# A nanobody against 2-isopropylmalate synthase

The binder covers a patch of 2-isopropylmalate synthase from Enterobacteriaceae where helices, strands and a short loop meet, and where hydrophobic side chains lie beside acidic and polar ones. All structures and binding effects here are predicted from modelled interfaces, and none is measured.

Target sequence: MARIKTAPRQLLDYRTESQADGSLQLWARIQTQDGVITLQGKGNGLLSAAADAIKSRFALTLSIEDYHEHTLGRHSESRSAAYIRCIFRQGASHWGTGIDNDVSRASLQALLNALPVG

Starting nanobody: QVQLVESGGGLVQAGGSLRLSCAASGRTSSVIAMGWFRQAPGKEREFVAAINLLIDRTYYADSVKGRFTISRDNAKNTVYLQMNSLKPEDTAVYYCAAGRGGTRTGAVESYDYWGQGTQVTVSS

Here is the predicted structure of the unmutated complex.
């Protein structure tokens, strides 16, 4: 019997637009078990905009408390690993990890993976 | 791969204000943090302020807290350092830095790209 750990939320794609006030608007498409959803959020940085989108879409309180990243490998095809710890209502804390060639995508996936499962 | 151009330095009287700008160009999508360091004659380069661009978190050296503010404009790929209540001790060449930020945002080793510097002179 194989143990399968499937991320409940997989980043498909995203785009951003810089706003006149200096902030970013984010749109992200997420694969969930119930289908594809679109998140929208705004913030001064990519992850703060994503956190805003997540708070709105899932009715969560959350703050990003820790962020780390590093390169995997030493070849021209280096990948980034990102690690994010989020704090939620009642002080619950979860880490998420993301890996991608693009550190922004790795970070967005890490944030999604930090969310409570189920 | 990332070019940084500082501007806004100059001569100002003590108690005055200046705003420094650092425009980033090139492969900026890999930049996680940007910051300011300064170097006075005969001294080592020291940390002033930084911002993690992804989580929008700012960091300041104790000597500038409450007087300096770091900010960003995503449309211009530019970071600013607003320097208020300037003192003669703030006189230095100010360098913009960009990189991955690492664990220690205030460490020179955390930044891969550097500007040429802009002189700030605060007269007493």
């Amino acid at each position: 019997m194989a143990r399968i750990k499937t991320a409940p939320r997989q980043l498909l794609d995203y785009r951003t637009e810089s706003q006149a006030d200096g902030s970013l608007q984010l749109w992200a498409r997420i694969q969930t078990q119930d289908g594809v959803i679109t998140l929208q959020g705004k913030g001064n940085g990519l992850l703060s905009a994503a956190a805003d989108a997540i708070k709105s879409r899932f009715a969560l309180t959350l703050s990003i408390e820790d962020y780390h990243e590093h390169t995997l490998g030493r070849h021209s095809e280096s990948r980034s690993a990102a690690y994010i710890r989020c704090i939620f209502r009642q002080g619950a804390s979860h880490w998420g990890t993301g890996i991608d060639n693009d550190v922004s995508r790795a970070s967005l996936q890490a944030l999604l993976n930090a969310l409570p499962v189920g | 791969q990332v070019q940084l151009v500082e501007s806004g330095g100059g001569l100002v009287q003590a108690g005055g204000s200046l705003r420094l700008s650092c425009a980033a160009s090139g492969r900026t999508s890999s930049v996680i943090a940007m910051g300011w360091f300064r170097q006075a004659p005969g001294k080592e380069r020291e940390f002033v302020a930084a911002i993690n661009l992804l989580i929008d978190r700012t960091y300041y050296a104790d000597s500038v807290k409450g007087r300096f503010t770091i900010s960003r404009d995503n449309a211009k790929n530019t970071v600013y350092l607003q320097m208020n209540s300037l003192k003669p001790e703030d006189t230095a060449v100010y360098y913009c830095a960009a990189g991955r930020g690492g664990t220690r945002t205030g460490a020179v080793e955390s930044y891969d790209y550097w500007g040429q510097g802009t002189q700030v002179t605060v007269s007493s």

Numbering runs sequentially along each chain, without an antibody scheme. Each variant is built on and compared with the reference, the best design so far.

## Ser29 to Glu and Ile55 to Val

Q: How is predicted binding affected by Ser29 to Glu with Ile55 to Val?

A: Very negatively. In the reference, Ser29 in CDR1 grazes target Ser104, and Ile55 in CDR2 rests against target Leu47, Ile64 and Tyr67. Valine may underfill that hydrophobic patch, but the variant cannot be placed reliably, and either mutation could be responsible.

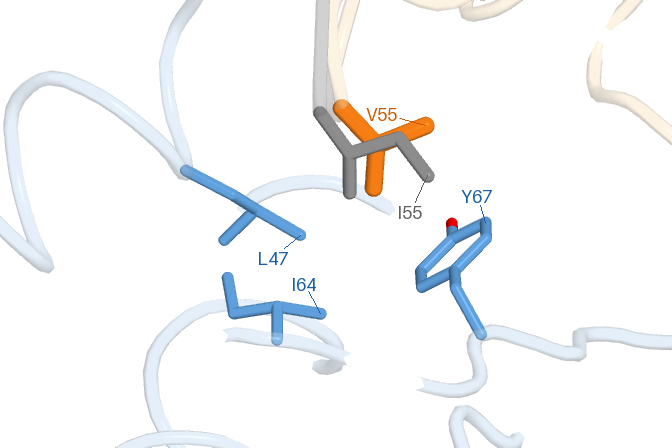
Ile55 to Val beside target Leu47, Ile64 and Tyr67, with the old side chain gray, the new one orange and target residues blue. Only one of the repeated predictions is pictured each time, with dashes for its possible hydrogen bonds; the discussion ignores those that don't recur across predictions.

## Leu54 to Gly and Arg57 to His

Q: Is the variant with Leu54 to Gly and Arg57 to His predicted to bind worse than the reference?

A: Yes, far worse. Leu54 in CDR2 lies against target Leu46, Leu47 and Tyr67, with backbone-to-backbone hydrogen bonds to Leu46, Leu47 and Ser48. Arg57 hydrogen-bonds to the backbone of target Ile64 and Glu65. No dependable pose emerges, perhaps because glycine loosens the loop and histidine lacks arginine's reach.

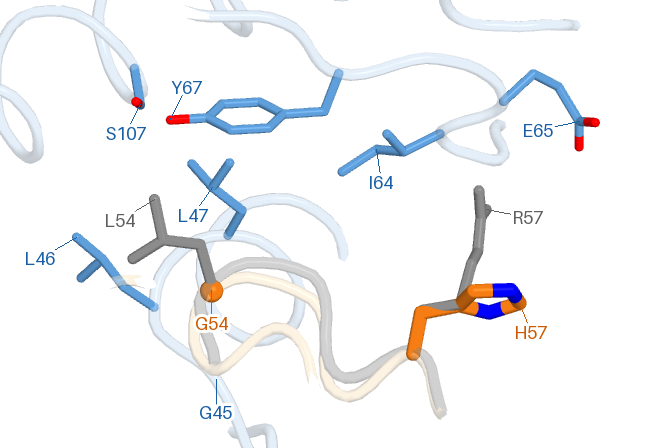
Leu54 to Gly and Arg57 to His, laid onto the reference pose, near target Leu46, Leu47, Ile64, Glu65 and Tyr67.

## Ser29 to Tyr and Asp56 to Thr

Q: Does Ser29 to Tyr with Asp56 to Thr improve predicted binding?

A: No, it makes it much worse. Asp56 in CDR2 touches and hydrogen-bonds to target Asn44. Branched, neutral threonine may not reproduce that fit, and tyrosine adds bulk in CDR1. The variant's placement is too uncertain to tell which matters.

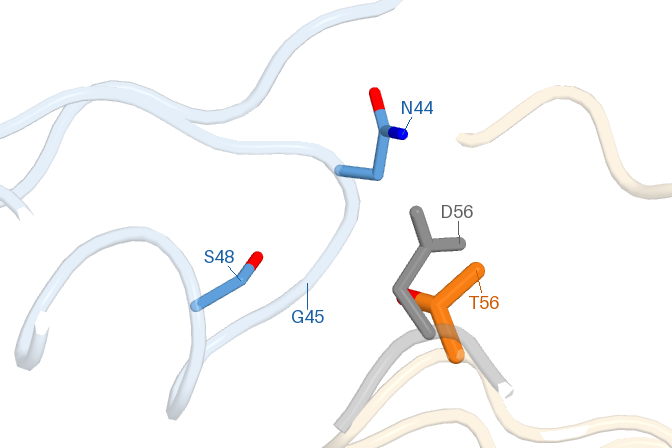
Asp56 to Thr near target Asn44, Gly45 and Ser48.

## Met34 to Ala and Gly101 to Arg

Q: What happens to predicted binding if we go with Met34 to Ala and Gly101 to Arg?

A: It improves. Position 34 in CDR1 has no steady target contact before or after. In CDR3, Arg101 reaches the acidic target Glu69, which Gly101 did not. Binder Gly102 gains a backbone hydrogen bond to Glu69 and Ile32 meets target Tyr67, while binder Arg100 loses its salt bridge to Glu69 and hydrogen bond to target Thr71. The rearranged contacts may help, though neither mutation is tested alone. Both carry forward into the new reference.

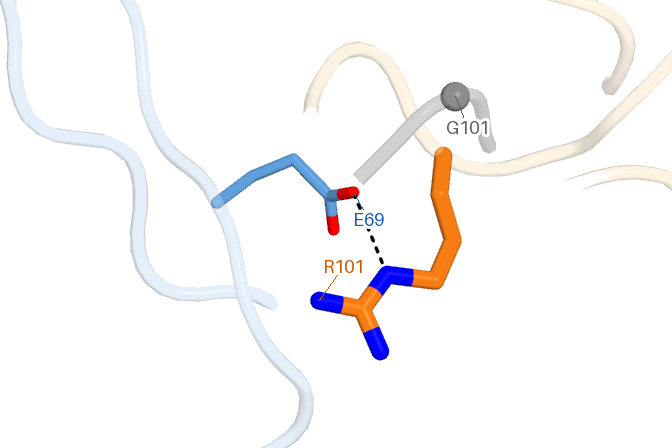
Gly101 to Arg beside target Glu69.

## Leu53 to Phe and Arg100 to Leu

Q: What outcome is predicted for complex formation with Leu53 to Phe and Arg100 to Leu?

A: It is strongly disfavored. Leu53 in CDR2 skims target Asn44, Gly45 and Leu46, and phenylalanine skims just Gly45 and Leu46. Position 100 trades a faint contact with target Glu69 for one with target Val103. Binder Thr103 gains a hydrogen bond to Glu69, but Ile32 leaves Tyr67 and Glu69, and Leu54 loses its backbone bond to Leu46. The mutations may be disturbing their neighbors.

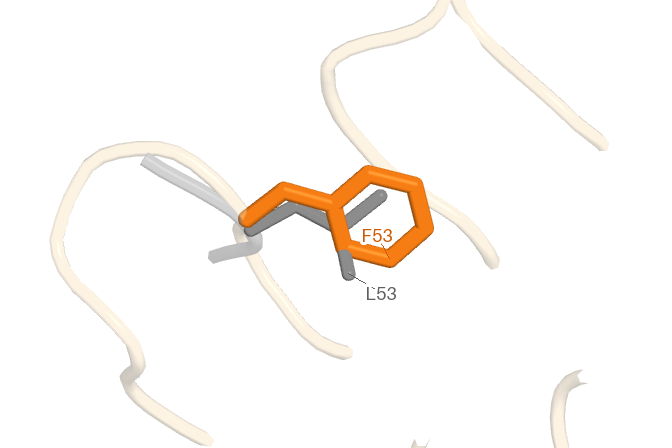
Leu53 to Phe, with no target residue close enough to be drawn.

## Val31 to Leu and Ile32 to Leu

Q: Is the variant with Val31 to Leu and Ile32 to Leu expected to bind less or more avidly than the reference?

A: More avidly. Both sit in CDR1, where position 31 stays without steady target contact. Ile32 lay against target Tyr67 and Glu69, whereas Leu32 lies against Glu69 and Val103. Leucine branches farther from the backbone and may fit this hydrophobic spot better, although Leu31 could contribute indirectly. This variant becomes the reference, keeping both leucines.

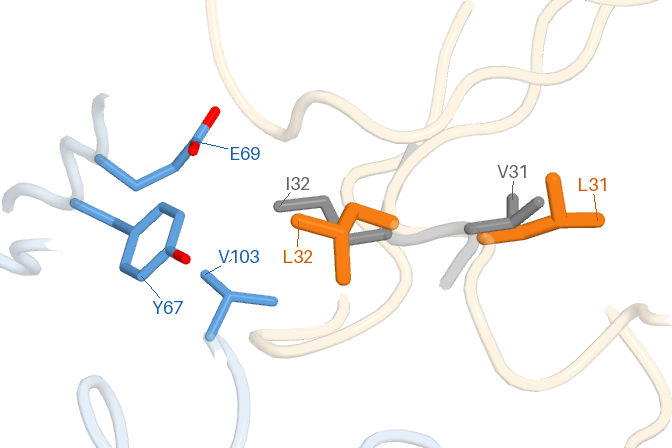
Val31 to Leu and Ile32 to Leu near target Tyr67, Glu69 and Val103.

## Leu53 to Phe and Thr103 to Ser

Q: How does predicted binding respond to Leu53 to Phe with Thr103 to Ser?

A: Very negatively. Phe53 brushes the same residues as leucine. Thr103 in CDR3 rested on target His68, while serine hydrogen-bonds to the backbone and side chain of Glu69. Binder Arg101 gains a hydrogen bond to target Ser80, and framework Arg72 loses its packing against target Asn44. These contacts do not readily explain so large a drop, but Phe53 recurring in a poor variant makes it a suspect.

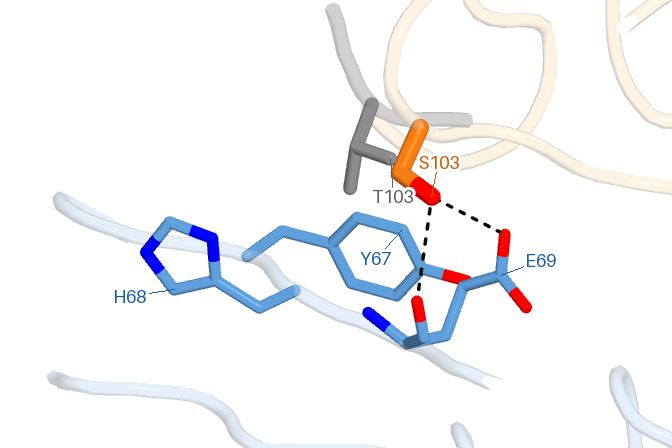
Thr103 to Ser near target Tyr67, His68 and Glu69.

## Leu32 to His and Thr103 to Gly

Q: Is the variant with Leu32 to His and Thr103 to Gly modelled as a worse binder than the reference?

A: Yes, much worse. His32 keeps target Val103 and hydrogen-bonds to Ser104, but leaves Glu69. Gly103 gives up His68 and only grazes Tyr67 and Glu69. Binder Arg101, which forms a salt bridge with Glu69 in the reference, swaps it for a hydrogen bond to target Thr71. The new bonds apparently cannot offset the looser hold around Glu69.

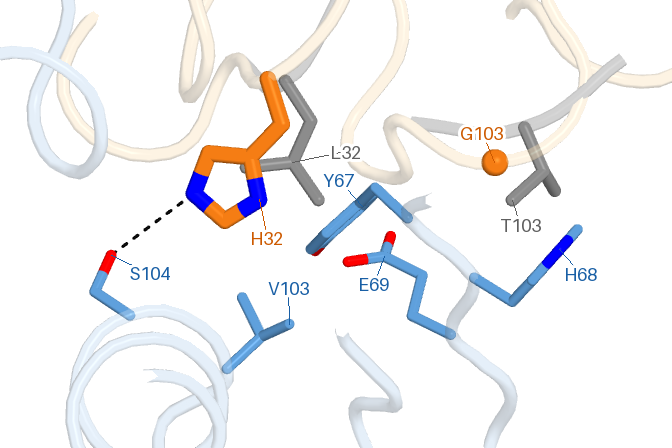
Leu32 to His and Thr103 to Gly near target His68, Glu69, Val103 and Ser104.

## Leu32 to Gln and Ile55 to Thr

Q: Does Leu32 to Gln with Ile55 to Thr strengthen predicted binding?

A: No, it greatly weakens it. Gln32 loses target Val103 and only brushes Tyr67 and Glu69. Thr55 keeps Leu47 and Ile64 but loses Tyr67. Binder Leu54 parts from target Leu46, and framework Asn74 loses its backbone-to-backbone bond with target Gly22, though it now nestles against it. Binder Arg57 gains a salt bridge to Glu65. Polar side chains seem poor substitutes at these hydrophobic contacts.

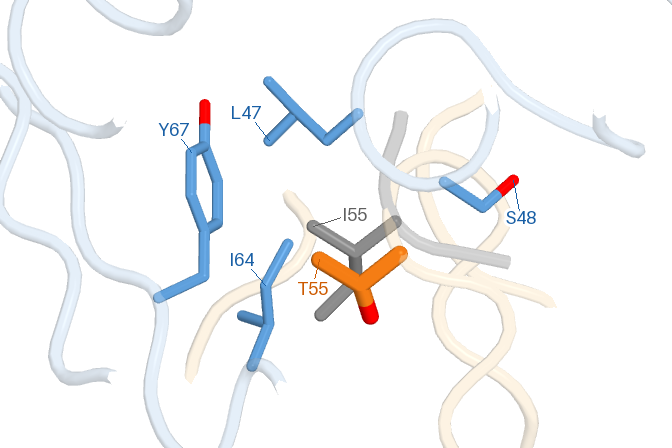
Ile55 to Thr near target Leu47, Ser48, Ile64 and Tyr67.

## Ile55 to Phe and Thr103 to Arg

Q: What happens to modelled binding with Ile55 to Phe and Thr103 to Arg?

A: It gets far weaker, and the pose becomes uncertain. Phenylalanine may crowd the space isoleucine fills among target Leu47, Ile64 and Tyr67, while arginine is much longer than the threonine beside target His68. With the valine and threonine variants, this suggests position 55 needs a particular shape as well as hydrophobicity.

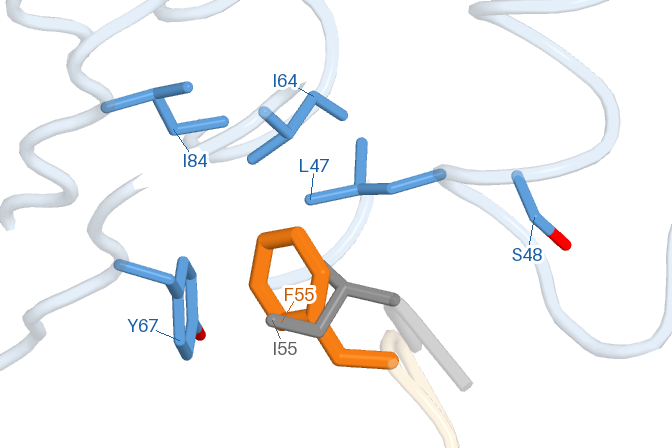
Ile55 to Phe near target Leu47, Ile64, Tyr67 and Ile84.

## Leu32 to Lys and Asp56 to Asn

Q: What is the prediction for complex formation with Leu32 to Lys and Asp56 to Asn?

A: It is heavily disfavored, with no trustworthy pose. Lysine might pair with target Glu69, but it also brings charge to where leucine meets hydrophobic Val103. Asparagine keeps aspartate's size beside target Asn44, yet drops the charge and turns an acceptor into a donor. Either could be costly.

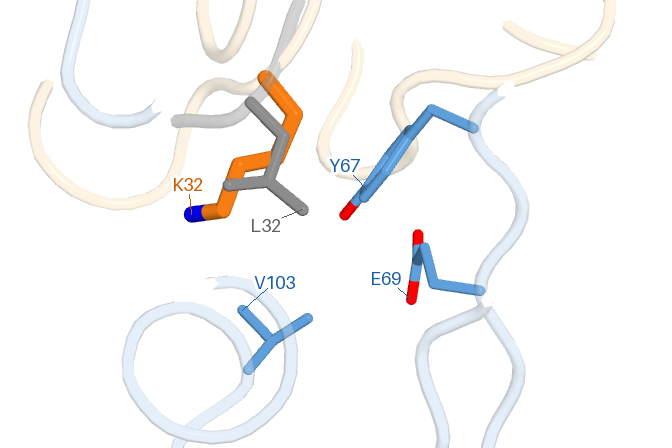
Leu32 to Lys near target Tyr67, Glu69 and Val103.

## Arg101 to Asn and Thr103 to Asn

Q: Is the variant with Arg101 to Asn and Thr103 to Asn predicted to bind less or more avidly than the reference?

A: About equally avidly, so the reference stays. Asn101 gives up the salt bridge and only grazes target Glu69. Asn103 exchanges contact with His68 for a hydrogen bond to the Glu69 backbone. Either the gain offsets the loss, or the salt bridge contributes little.

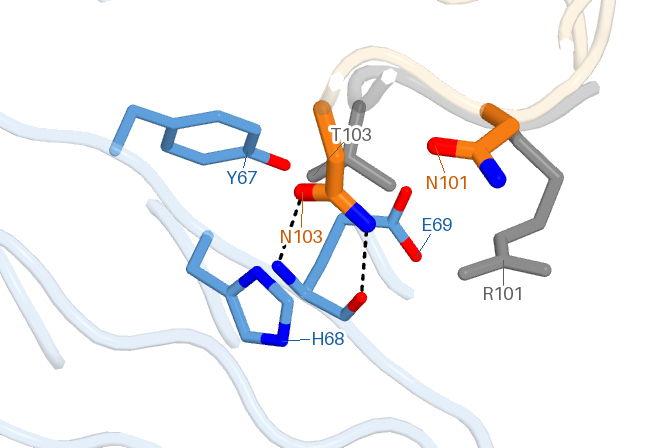
Arg101 to Asn and Thr103 to Asn near target Tyr67, His68 and Glu69.

## Leu53 to Asn and Thr103 to Tyr

Q: How is computed binding affected by Leu53 to Asn with Thr103 to Tyr?

A: Very negatively, and the variant has no reliable placement. Leu53 touches the target only lightly, so it may matter by shaping CDR2, a role polar asparagine could fill poorly. Tyrosine may also be too bulky beside target His68.

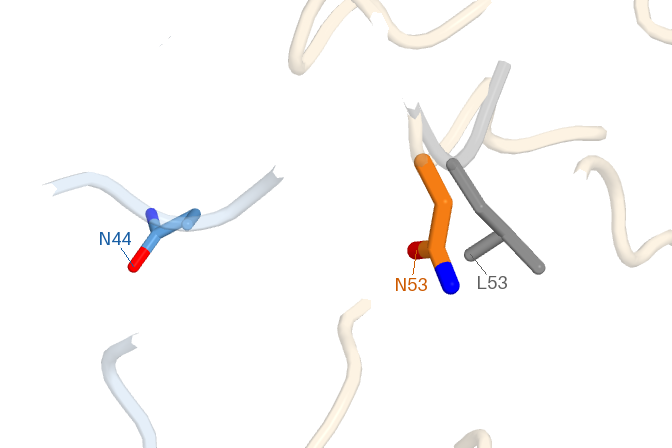
Leu53 to Asn near target Asn44.

## Leu32 to Phe and Leu53 to Asp

Q: Is the variant with Leu32 to Phe and Leu53 to Asp expected to bind worse than the reference?

A: Yes, far worse, with its pose unresolved. A rigid ring may not fit where Leu32 meets target Glu69 and Val103, and aspartate puts charge into a previously hydrophobic position of CDR2. Their effects cannot be separated.

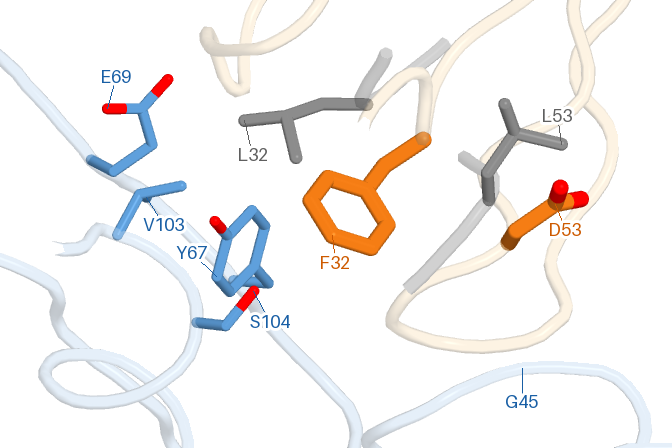
Leu32 to Phe and Leu53 to Asp near target Gly45, Tyr67, Glu69, Val103 and Ser104.

## Asp56 to Asn and Thr103 to Ile

Q: Does Asp56 to Asn with Thr103 to Ile improve modelled binding?

A: No, it makes it far worse, leaving no credible pose. Isoleucine removes threonine's hydroxyl beside target His68, and asparagine again alters the partner of target Asn44. Every variant lacking Asp56 fares badly, which hints that its carboxylate matters.

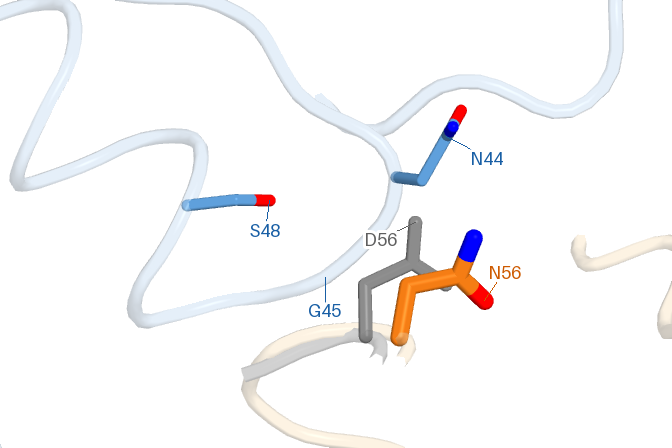
Asp56 to Asn near target Asn44, Gly45 and Ser48.

## The best design and what the target wants

The best design carries Val31 to Leu, Ile32 to Leu, Met34 to Ala and Gly101 to Arg. It is predicted to bind far better than the start, with moderate confidence in its interface.

Final nanobody: QVQLVESGGGLVQAGGSLRLSCAASGRTSSLLAAGWFRQAPGKEREFVAAINLLIDRTYYADSVKGRFTISRDNAKNTVYLQMNSLKPEDTAVYYCAAGRRGTRTGAVESYDYWGQGTQVTVSS

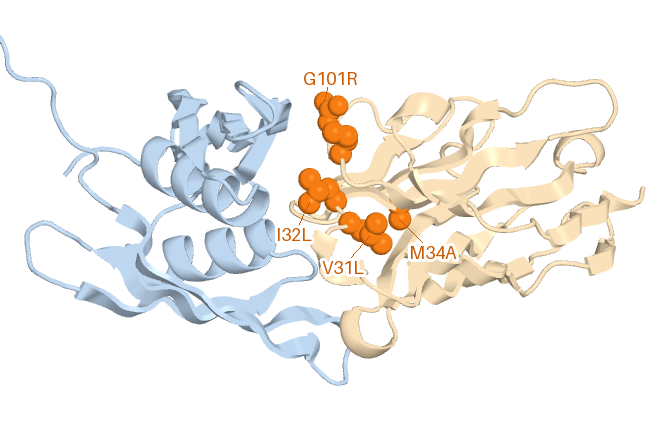
The final complex, with the target pale blue, the binder pale orange and side chains that differ from the start as orange spheres.

Since mutations always come in pairs, preferences at single positions are inferences. The predictions favor an intact CDR2: Leu54 and Ile55 covering the target's hydrophobic patch of Leu46, Leu47, Ile64 and Tyr67, supported by Leu53. Around them, Asp56 bonds to target Asn44, Arg57 to the Glu65 backbone, and framework Arg72 and Asn74 to the Asn44 backbone, with Asn74 also holding Gly22.

In CDR1, they favor aliphatic Leu32 against target Glu69 and Val103. CDR3 appears to need polar contact around target His68 and Glu69, supplied by Arg101, the Gly102 backbone and Thr103, or about equally well with asparagines at both 101 and 103.

The predictions argue against polar or aromatic replacements at binder positions 32, 53 and 55, trimming Leu54 or Ile55, removing the charge of Asp56, and bulky side chains at 103. An extra hydrogen bond or salt bridge is not expected to make up for disturbed packing.